The target was a DNA-packaging protein from Enterococcus, possibly a single domain of it. Its site, approached here by a nanobody (VHH), was a mostly helical surface of hydrophobic and acidic residues, flanked by the N-terminus and a short loop.

Target sequence: MLNRLEMIKQSLRIPYTDDDGLLVALDAASMEYVGNAVNSEAIGYQEDDLFVNATLLLTQYWYLNRGEAIADHIPVYVTSMIQQLRGKYA

Starting nanobody: QVQLQESGGGLVQAGGSLRLSCTTSGFTFPIVWVSWFRQAPGEEREFVGRINHINGSTRYADSVKGRFTISRDNAKNTFYLQMNSLKTEDTAVYYCAALDYQYFREYWGQGTQVTVSS

Modelled complex:
């Protein structure tokens, strides 16, 4: 089973380690963003596949767009996953 | 083998302070979050607060904001919950939980009792 960082790097096709620190930092930010949007006080959402995948996709999006001024919106597919998680962990 | 061990619980008078510790061991991958929860008899487990171990950010339940602070000592692999201005409502078993970065698996300690007397 791949660890989280290896999953991110494989999905982005990154063969080097130069951006590992940046990827981990963006991933921590994505976990905080999605968790706060869902219900940070609920138990169990962290292990939900929707949370795992929503954060992964958001990390990829931010990494690919890291030189852009686009912090005020996120992809619709991430927003859709957040909405489903909100319904599940009210 | 991953282990979390809470300590520092006990009896304290209302208005007093107590510091809980959560010592972590056996993690082969980075910890993402460490969270504190509490459970009073007959109630469901309640979120108290969380520290994002990667970036240092913290979040607290409204019922404890301004009174409780989470901190860490990386050299000791230990996370702290500083509890000030304690109220009888804070009486509960307190648990720490850590989220493993590799598989997003959450590990729990066995809990430590905090009793706040009037």
């Amino acid at each position: 089973m791949l660890n989280r960082l290896e999953m991110i790097k494989q999905s982005l096709r990154i063969p080097y380690t130069d951006d590992d620190g940046l990827l981990v930092a963006l991933d921590a930010a994505s976990m905080e963003y999605v968790g706060n949007a869902v219900n940070s006080e609920a138990i169990g959402y962290q292990e939900d596949d929707l949370f795992v995948n929503a954060t992964l996709l958001l990390t990829q999006y931010w990494y690919l767009n890291r030189g852009e001024a686009i912090a005020d919106h996120i992809p619709v597919y991430v927003t859709s996953m957040i909405q489903q998680l909100r319904g599940k962990y009210a | 083998q991953v282990q979390l061990q809470e300590s520092g619980g006990g009896l304290v008078q209302a208005g007093g302070s107590l510091r809980l510790s959560c010592t972590t061991s056996g993690f082969t991958f980075p910890i993402v979050w460490v969270s504190w929860f509490r459970q009073a008899p007959g109630e469901e487990r309640e979120f108290v607060g969380r520290i994002n171990h990667i970036n240092g950010s913290t979040r607290y339940a409204d019922s404890v904001k301004g009174r409780f602070t989470i901190s860490r000592d990386n050299a000791k692999n230990t996370f702290y919950l500083q509890m000030n201005s304690l109220k009888t409502e804070d009486t509960a078993v307190y648990y720490c939980a850590a989220l493993d970065y590799q598989y997003f698996r959450e590990y729990w300690g066995q809990g430590t009792q905090v009793t706040v007397s009037s």

All structures and outcomes described here were computed, and none was measured. Residues are numbered sequentially along each chain, without an antibody scheme.

In the starting model, binder residues V32, W33, Y101 and F104 gathered around target M31. CDR2 and its flanks reached from target V24 to S40, and the framework covered target E41 and I43. Each variant was made from the template, meaning the best design up to that point, and compared with it.

## Variant 1: Y101→A

Y101, in CDR3, lay against target R4, L5, D27 and M31 and hydrogen-bonded to D27. With alanine there, the modelled interaction got weaker, and the template was retained. The variant could not be placed reliably on the target. The ring and its hydroxyl probably helped to steady the starting pose.

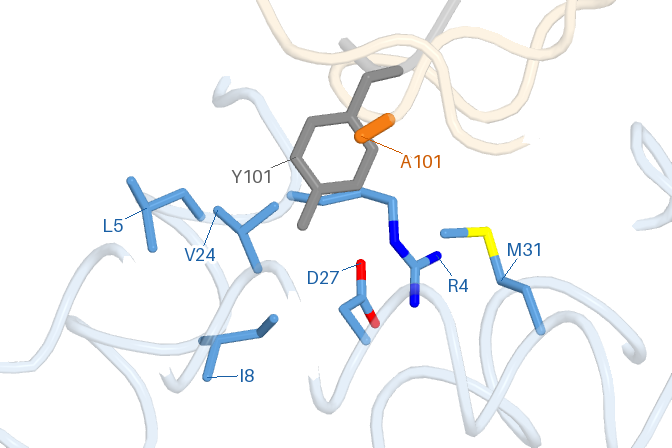
Y101→A near target R4, L5, D27 and M31, with the old side chain in gray, the new one in orange and target residues in blue. Here and below, any dashes link polar atoms that lie close in one sampled model; a bond that most other predictions lack is treated as absent in the text.

## Variant 2: F104→K

F104, also in CDR3, contacted target R4, M31, F51 and V52. Lysine weakened the modelled interaction and was not kept. No dependable pose emerged, but a charged amine would plausibly be a poor match for this largely nonpolar patch.

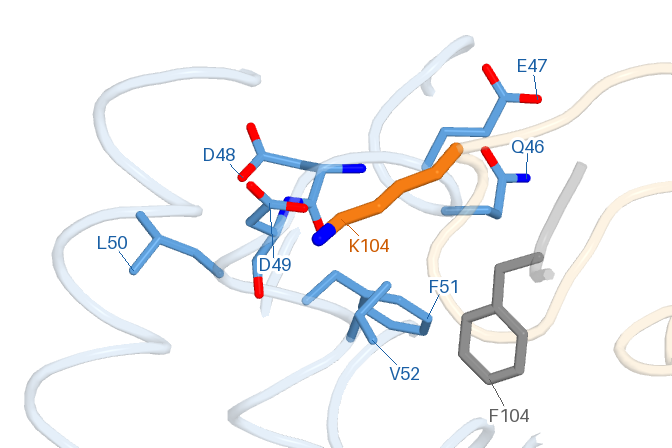
F104→K laid onto the template's pose, near target E47, D48, F51 and V52.

## Variant 3: E106→Q

Near the end of CDR3, E106 hydrogen-bonded through its backbone to target E47. The modelled interaction got stronger with glutamine, and this variant became the template.

The backbone bond persisted. Elsewhere, target E32 gained a hydrogen bond from binder W33, a salt bridge with R50 and packing from N52, while binder F29 left target N3. Removing a negative charge beside target E47 probably relieved repulsion without greatly changing side-chain shape.

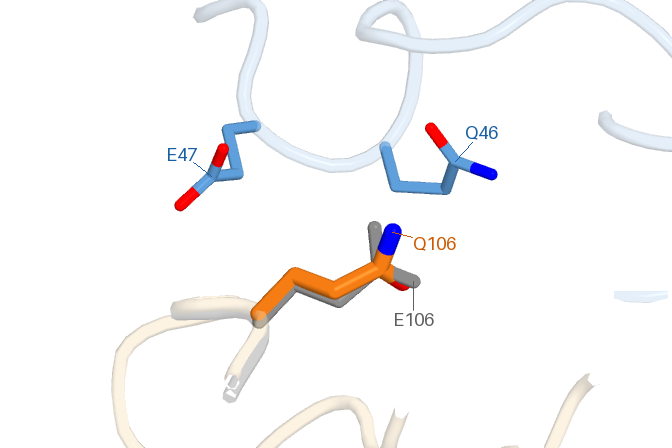
E106→Q beside target Q46 and E47.

## Variant 4: R59→T, Y101→E, F104→H

Binder R59 hydrogen-bonded to target S40, Y101 engaged target R4 and D27, and F104 covered the patch around target F51. Together, the mutations made the modelled interaction much weaker, and none was kept. The pose was uncertain. Glutamate near target D27 may have been repelled, although the three effects could not be separated.

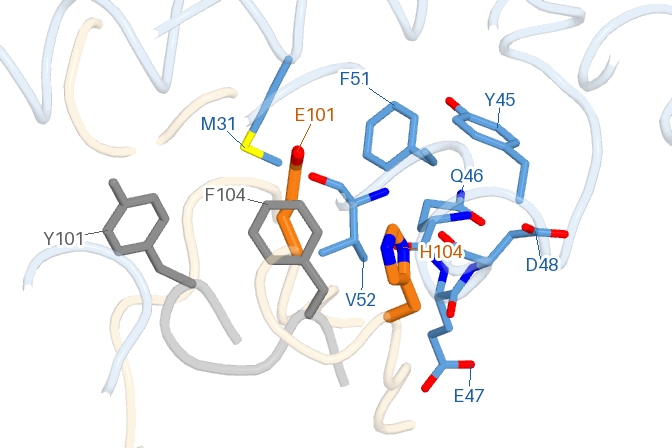
F104→H and Y101→E laid onto the template's pose, with target M31, Q46, F51 and V52.

## Variant 5: Q102→H

Q102, in CDR3, rested on target N3 and shared a backbone-to-backbone hydrogen bond with target R4. Histidine made the modelled interaction much stronger and joined Q106 in the template.

Both contacts remained, and neighboring Y101 now also reached target V24. The less flexible histidine side chain may have seated the loop better against the target's N-terminus, but so small a change in contacts did not fully explain so large a gain.

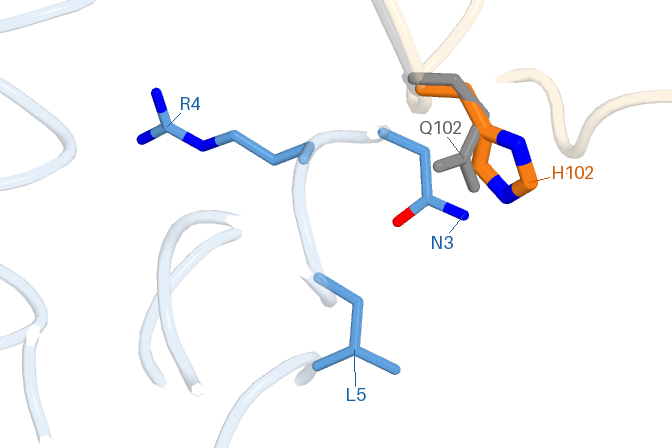
Q102→H alongside target N3, R4 and L5.

## Variant 6: Y101→A

In the new template, binder Y101 touched target R4, V24 and D27, retaining its hydrogen bond to D27. On truncation to alanine, the modelled interaction got much weaker, so tyrosine stayed. Again no reliable pose was found, suggesting that H102 and Q106 could not make up for the loss of this ring alone.

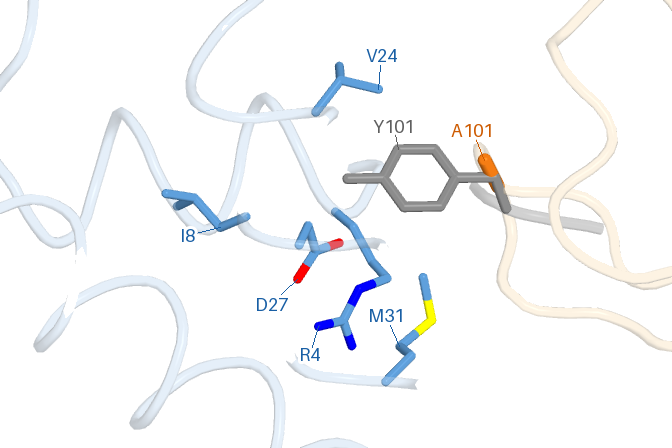
Y101→A among target R4, V24, D27 and M31.

## Variant 7: W33→K

W33, in CDR1, lay against target M31, Y45, Q46 and F51 and donated a hydrogen bond to E32. Lysine gave a much weaker modelled interaction and was dropped. The binder's placement was unresolved. Although lysine could in principle pair with target E32, its narrow, charged side chain probably could not replace the broad indole surface.

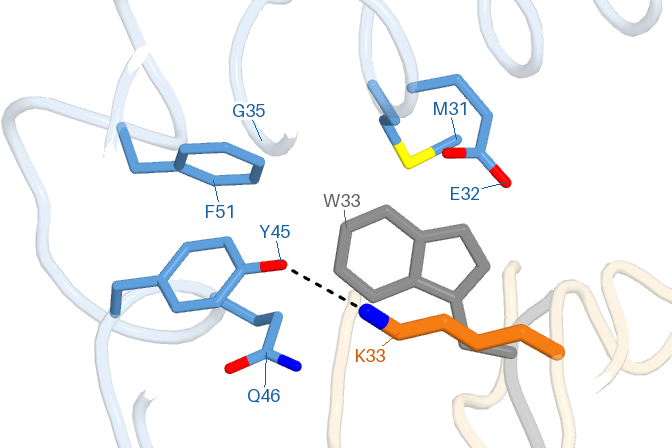
W33→K with target M31, E32, Y45, Q46 and F51.

## Variant 8: I54→M

I54, in CDR2, sat on target V24 and A28. The modelled interaction became much weaker with methionine, leaving the template unchanged.

M54 kept only the A28 contact. Binder N52 lost its hydrogen bond to the backbone of target A28, and both N52 and S57 stopped packing against target E32. Branched isoleucine may have braced CDR2 against the helix better than a flexible chain of similar hydrophobicity.

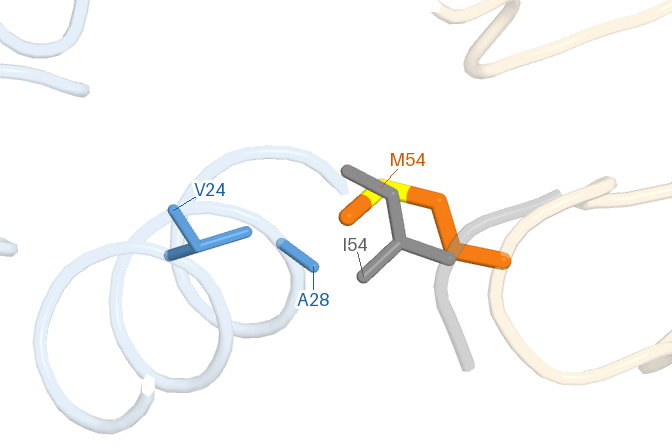
I54→M next to target V24 and A28.

## Variant 9: N55→G, Y101→A, H102→Q

Binder N55, in CDR2, grazed target A28, A29 and E32. Y101 contacted target R4, V24 and D27, and H102 engaged target N3 and R4. This combination greatly weakened the modelled interaction and was not carried forward. There was no trustworthy pose to inspect. The result agreed with the earlier comparisons at positions 101 and 102, but did not isolate the glycine's effect.

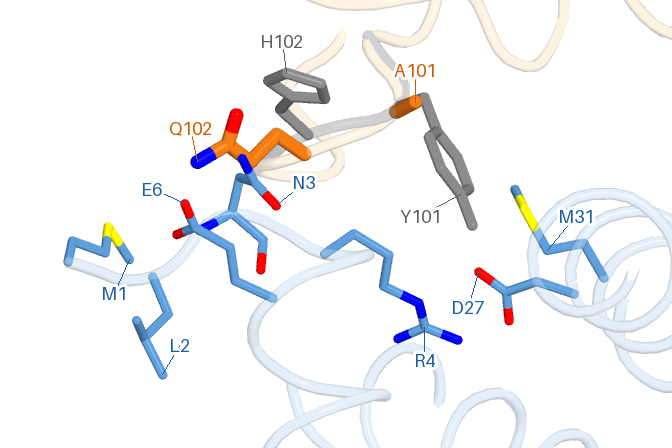
Y101→A and H102→Q laid onto the template's pose, near target N3, R4, D27 and M31.

## Variant 10: F104→G

The ring of binder F104 still met target R4, M31, F51 and V52. Without it, the modelled interaction got much weaker, and the template stood.

G104 only brushed target Q46 and E47. Binder V32 gained contact with target A28, while N52 and S57 lost their packing against target E32. The rest of this binder apparently offered too little to replace the lost hydrophobic contact.

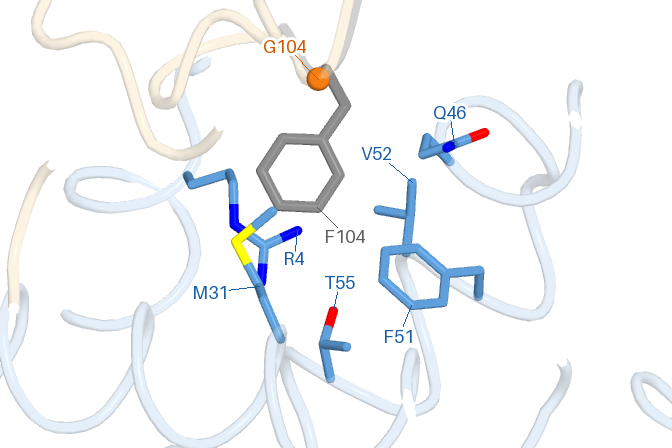
F104→G with target R4, M31, F51 and V52.

## Variant 11: W33→F, Y103→F, F104→G

Binder W33 spanned target M31, E32, Y45, Q46 and F51, Y103 lay on target M1 and N3, and F104 covered the patch around target F51. The modelled interaction was much weaker in the triple variant, which was set aside.

F33 reached only target M31 and E32, F103 preserved the tyrosine's contacts, and G104 skimmed target Q46 and E47. Binder V32 and S57 gained contacts, but R50 lost its bonds to target E32, N36 and Y45. Since F104→G alone had been very costly, the effects of the two phenylalanines remained unclear.

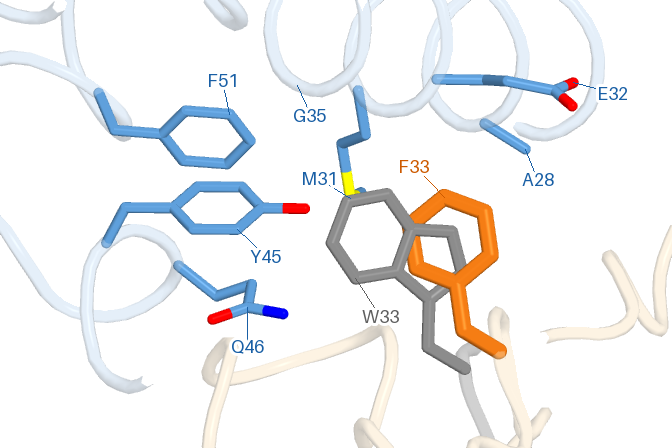
W33→F near target M31, E32, Y45 and F51.

## Variant 12: H53→G

H53, in CDR2, had no persistent contact with the target. Glycine left the modelled interaction essentially unchanged, and the template kept histidine. G53 made no lasting contact either, and binder N52 lost its bond to the backbone of target A28. The side chain at position 53 seemed to contribute little.

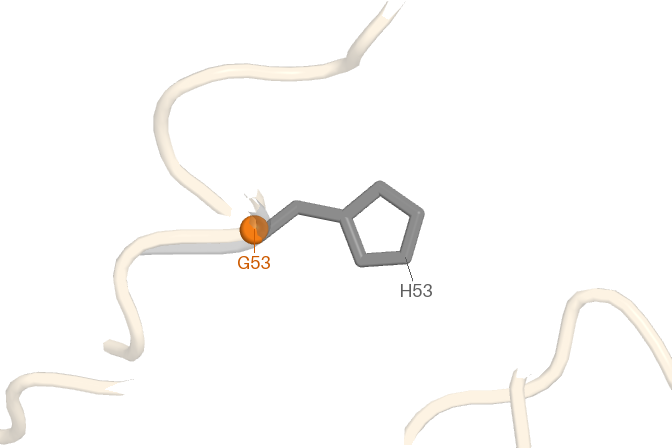
H53→G, with no target residue close enough to be drawn.

## Variant 13: N55→G

Binder N55 made only glancing contact with target A28, A29 and E32. The modelled interaction got weaker with glycine alone, and the variant was not adopted.

G55 had no stable contact. Hydrogen bonds from binder R50 to target N36 and from binder N52 to target A28 disappeared, as did the packing of binder S57 on target E32. In this template, extra backbone freedom may have loosened CDR2.

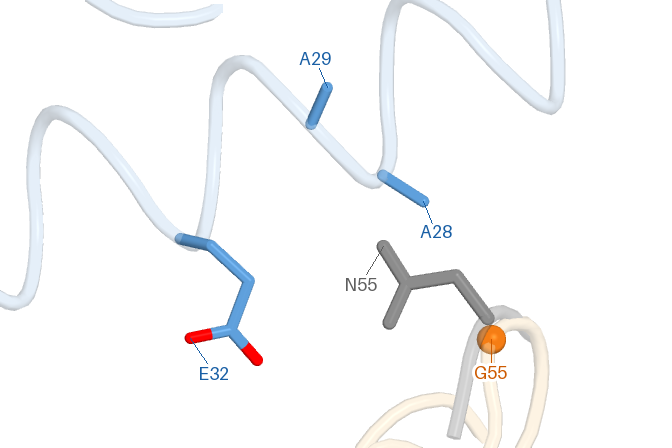
N55→G beside target A28, A29 and E32.

## Variant 14: F104→E

This mutation put a carboxylate where binder F104 had met target R4, M31, F51 and V52. A much weaker modelled interaction followed, and phenylalanine stayed.

E104 retained only target V52. In CDR2, N52 lost contacts with target A28 and E32, and I54 left target V24. The charge was probably unfavorable on a nonpolar patch bordered by target E47 and D49.

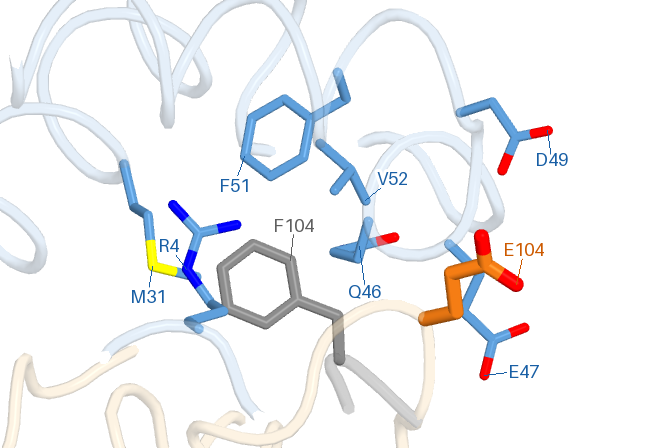
F104→E among target M31, E47, D49, F51 and V52.

## Variant 15: N52→W

N52, in CDR2, hydrogen-bonded to the backbone of target A28 and to E32, against which it also packed. Tryptophan weakened the modelled interaction greatly and was not retained.

W52 lay on target M31 and E32, and binder N55, R59 and H102 gained hydrogen bonds. However, binder W33 lost its packing on target M31 and F51 and its bond to E32. The new indole probably crowded W33 without providing an equivalent fit.

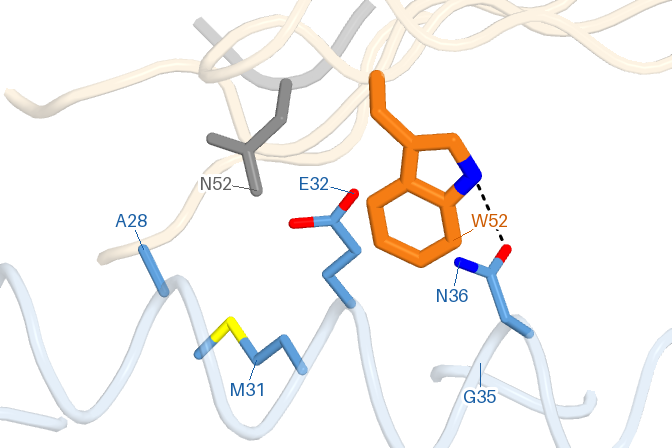
N52→W near target A28, M31, E32 and N36.

## Variant 16: N55→G, Y101→A, F104→G

Binder N55 grazed target A28, A29 and E32, Y101 engaged target R4, V24 and D27, and F104 met target R4, M31, F51 and V52. With all three shortened, the modelled interaction got stronger, and the variant became the template. Each mutation alone had weakened the predicted interaction of the same parent.

A101 and G104 touched the target only lightly, but the G55 backbone now hydrogen-bonded to target E32. CDR1 took on new contacts, with F29 on target L5 and V24 and P30 on V24. Binder W33 gave up target M31 and its bond to E32, and R50 lost its salt bridge to E32.

Removing both CDR3 rings may have let the binder settle differently, with CDR1 supplying the hydrophobic packing and glycine allowing CDR2 close to the helix. The gain belonged to the combination and could not be assigned to any one mutation.

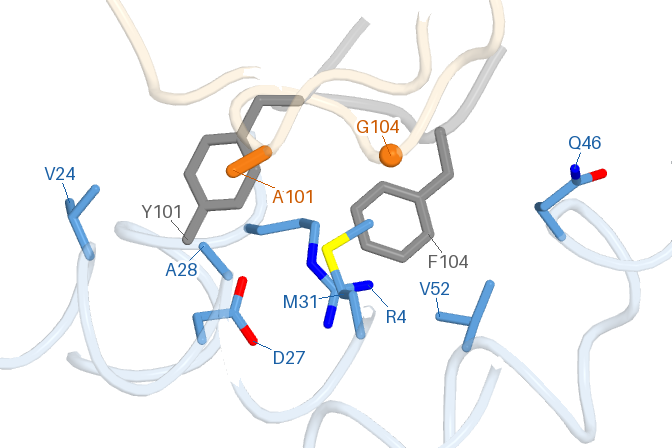
F104→G and Y101→A with target R4, V24, D27, M31 and V52.

## Variant 17: R59→L

Binder R59 now lay along target N39 and E41, hydrogen-bonding to the side chain and backbone of N39 and forming a salt bridge with E41. Leucine made the modelled interaction weaker, so arginine was kept.

L59 scarcely reached target N39. Binder R50 exchanged its bond to the backbone of target S40 for one to N36, and W33 gained packing on target E32. Leucine presumably lacked the reach, charge and hydrogen-bond donors suited to this polar loop.

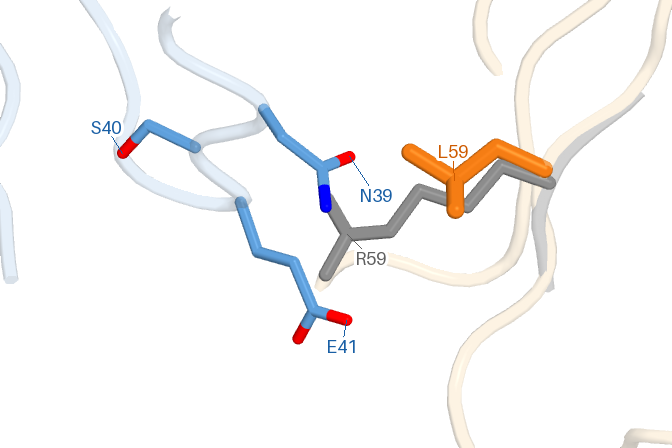
R59→L beside target N39, S40 and E41.

## Variant 18: Y103→K

Y103, in CDR3, stretched across target M1, L2 and N3. The modelled interaction weakened with lysine, and the template was unchanged. K103 contacted only N3, suggesting that an aromatic face better suited the two hydrophobic residues at the target's N-terminus.

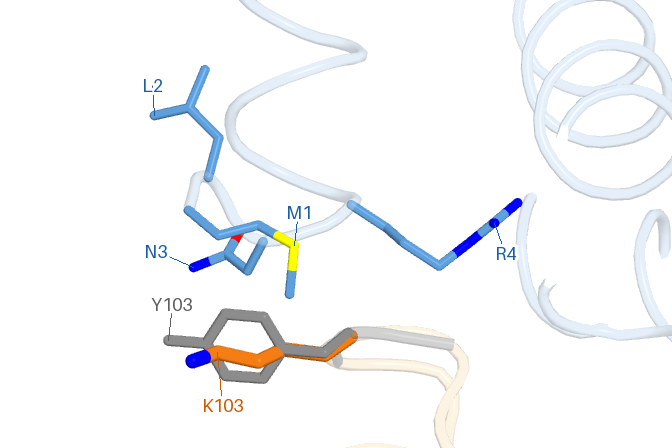
Y103→K near target M1, L2, N3 and R4.

## The best design and what the predictions favor

Variant 16 was the best overall, with a much stronger modelled interaction than the starting nanobody. It carried N55→G, Y101→A, Q102→H, F104→G and E106→Q, and its interface was predicted with confidence.

Final nanobody: QVQLQESGGGLVQAGGSLRLSCTTSGFTFPIVWVSWFRQAPGEEREFVGRINHIGGSTRYADSVKGRFTISRDNAKNTFYLQMNSLKTEDTAVYYCAALDAHYGRQYWGQGTQVTVSS

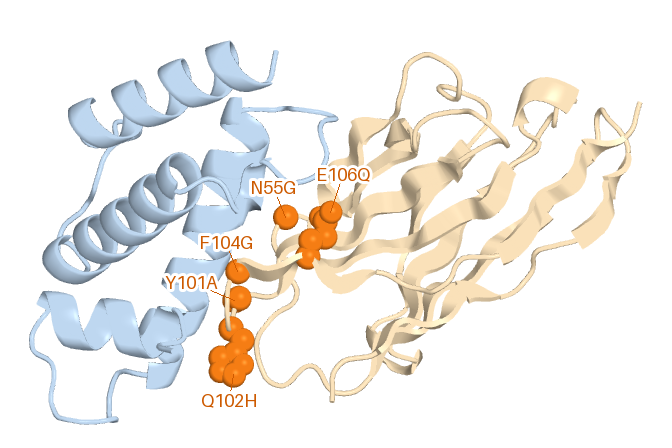
The final complex, with the target in pale blue, the binder in pale orange and the side chains that differ from the start as orange spheres.

At the target's N-terminus, the predictions favored histidine at binder position 102, against target N3 and R4, and an aromatic ring at 103, across M1 and L2. At the other edges, they favored arginine at 59 for target N39 and E41, and neutral glutamine over glutamate at 106, near target Q46 and E47. Framework residues F37, R45, F47 and W108 covered target E41 and I43, but were never varied.

In the center, the predictions favored hydrophobic cover from binder W33 and a branched I54, with a small polar residue at 52 beside target E32. The remaining cover came either from binder Y101 and F104 or, in the better arrangement, from F29, P30 and V32, with positions 55, 101 and 104 all small. The models disfavored shrinking any of those three alone, as well as lysine at 33 or 103, either charge at 104, tryptophan at 52, methionine at 54 and leucine at 59. Most of these substitutions were examined only in the first arrangement, and a side chain's predicted value could depend on the residues around it.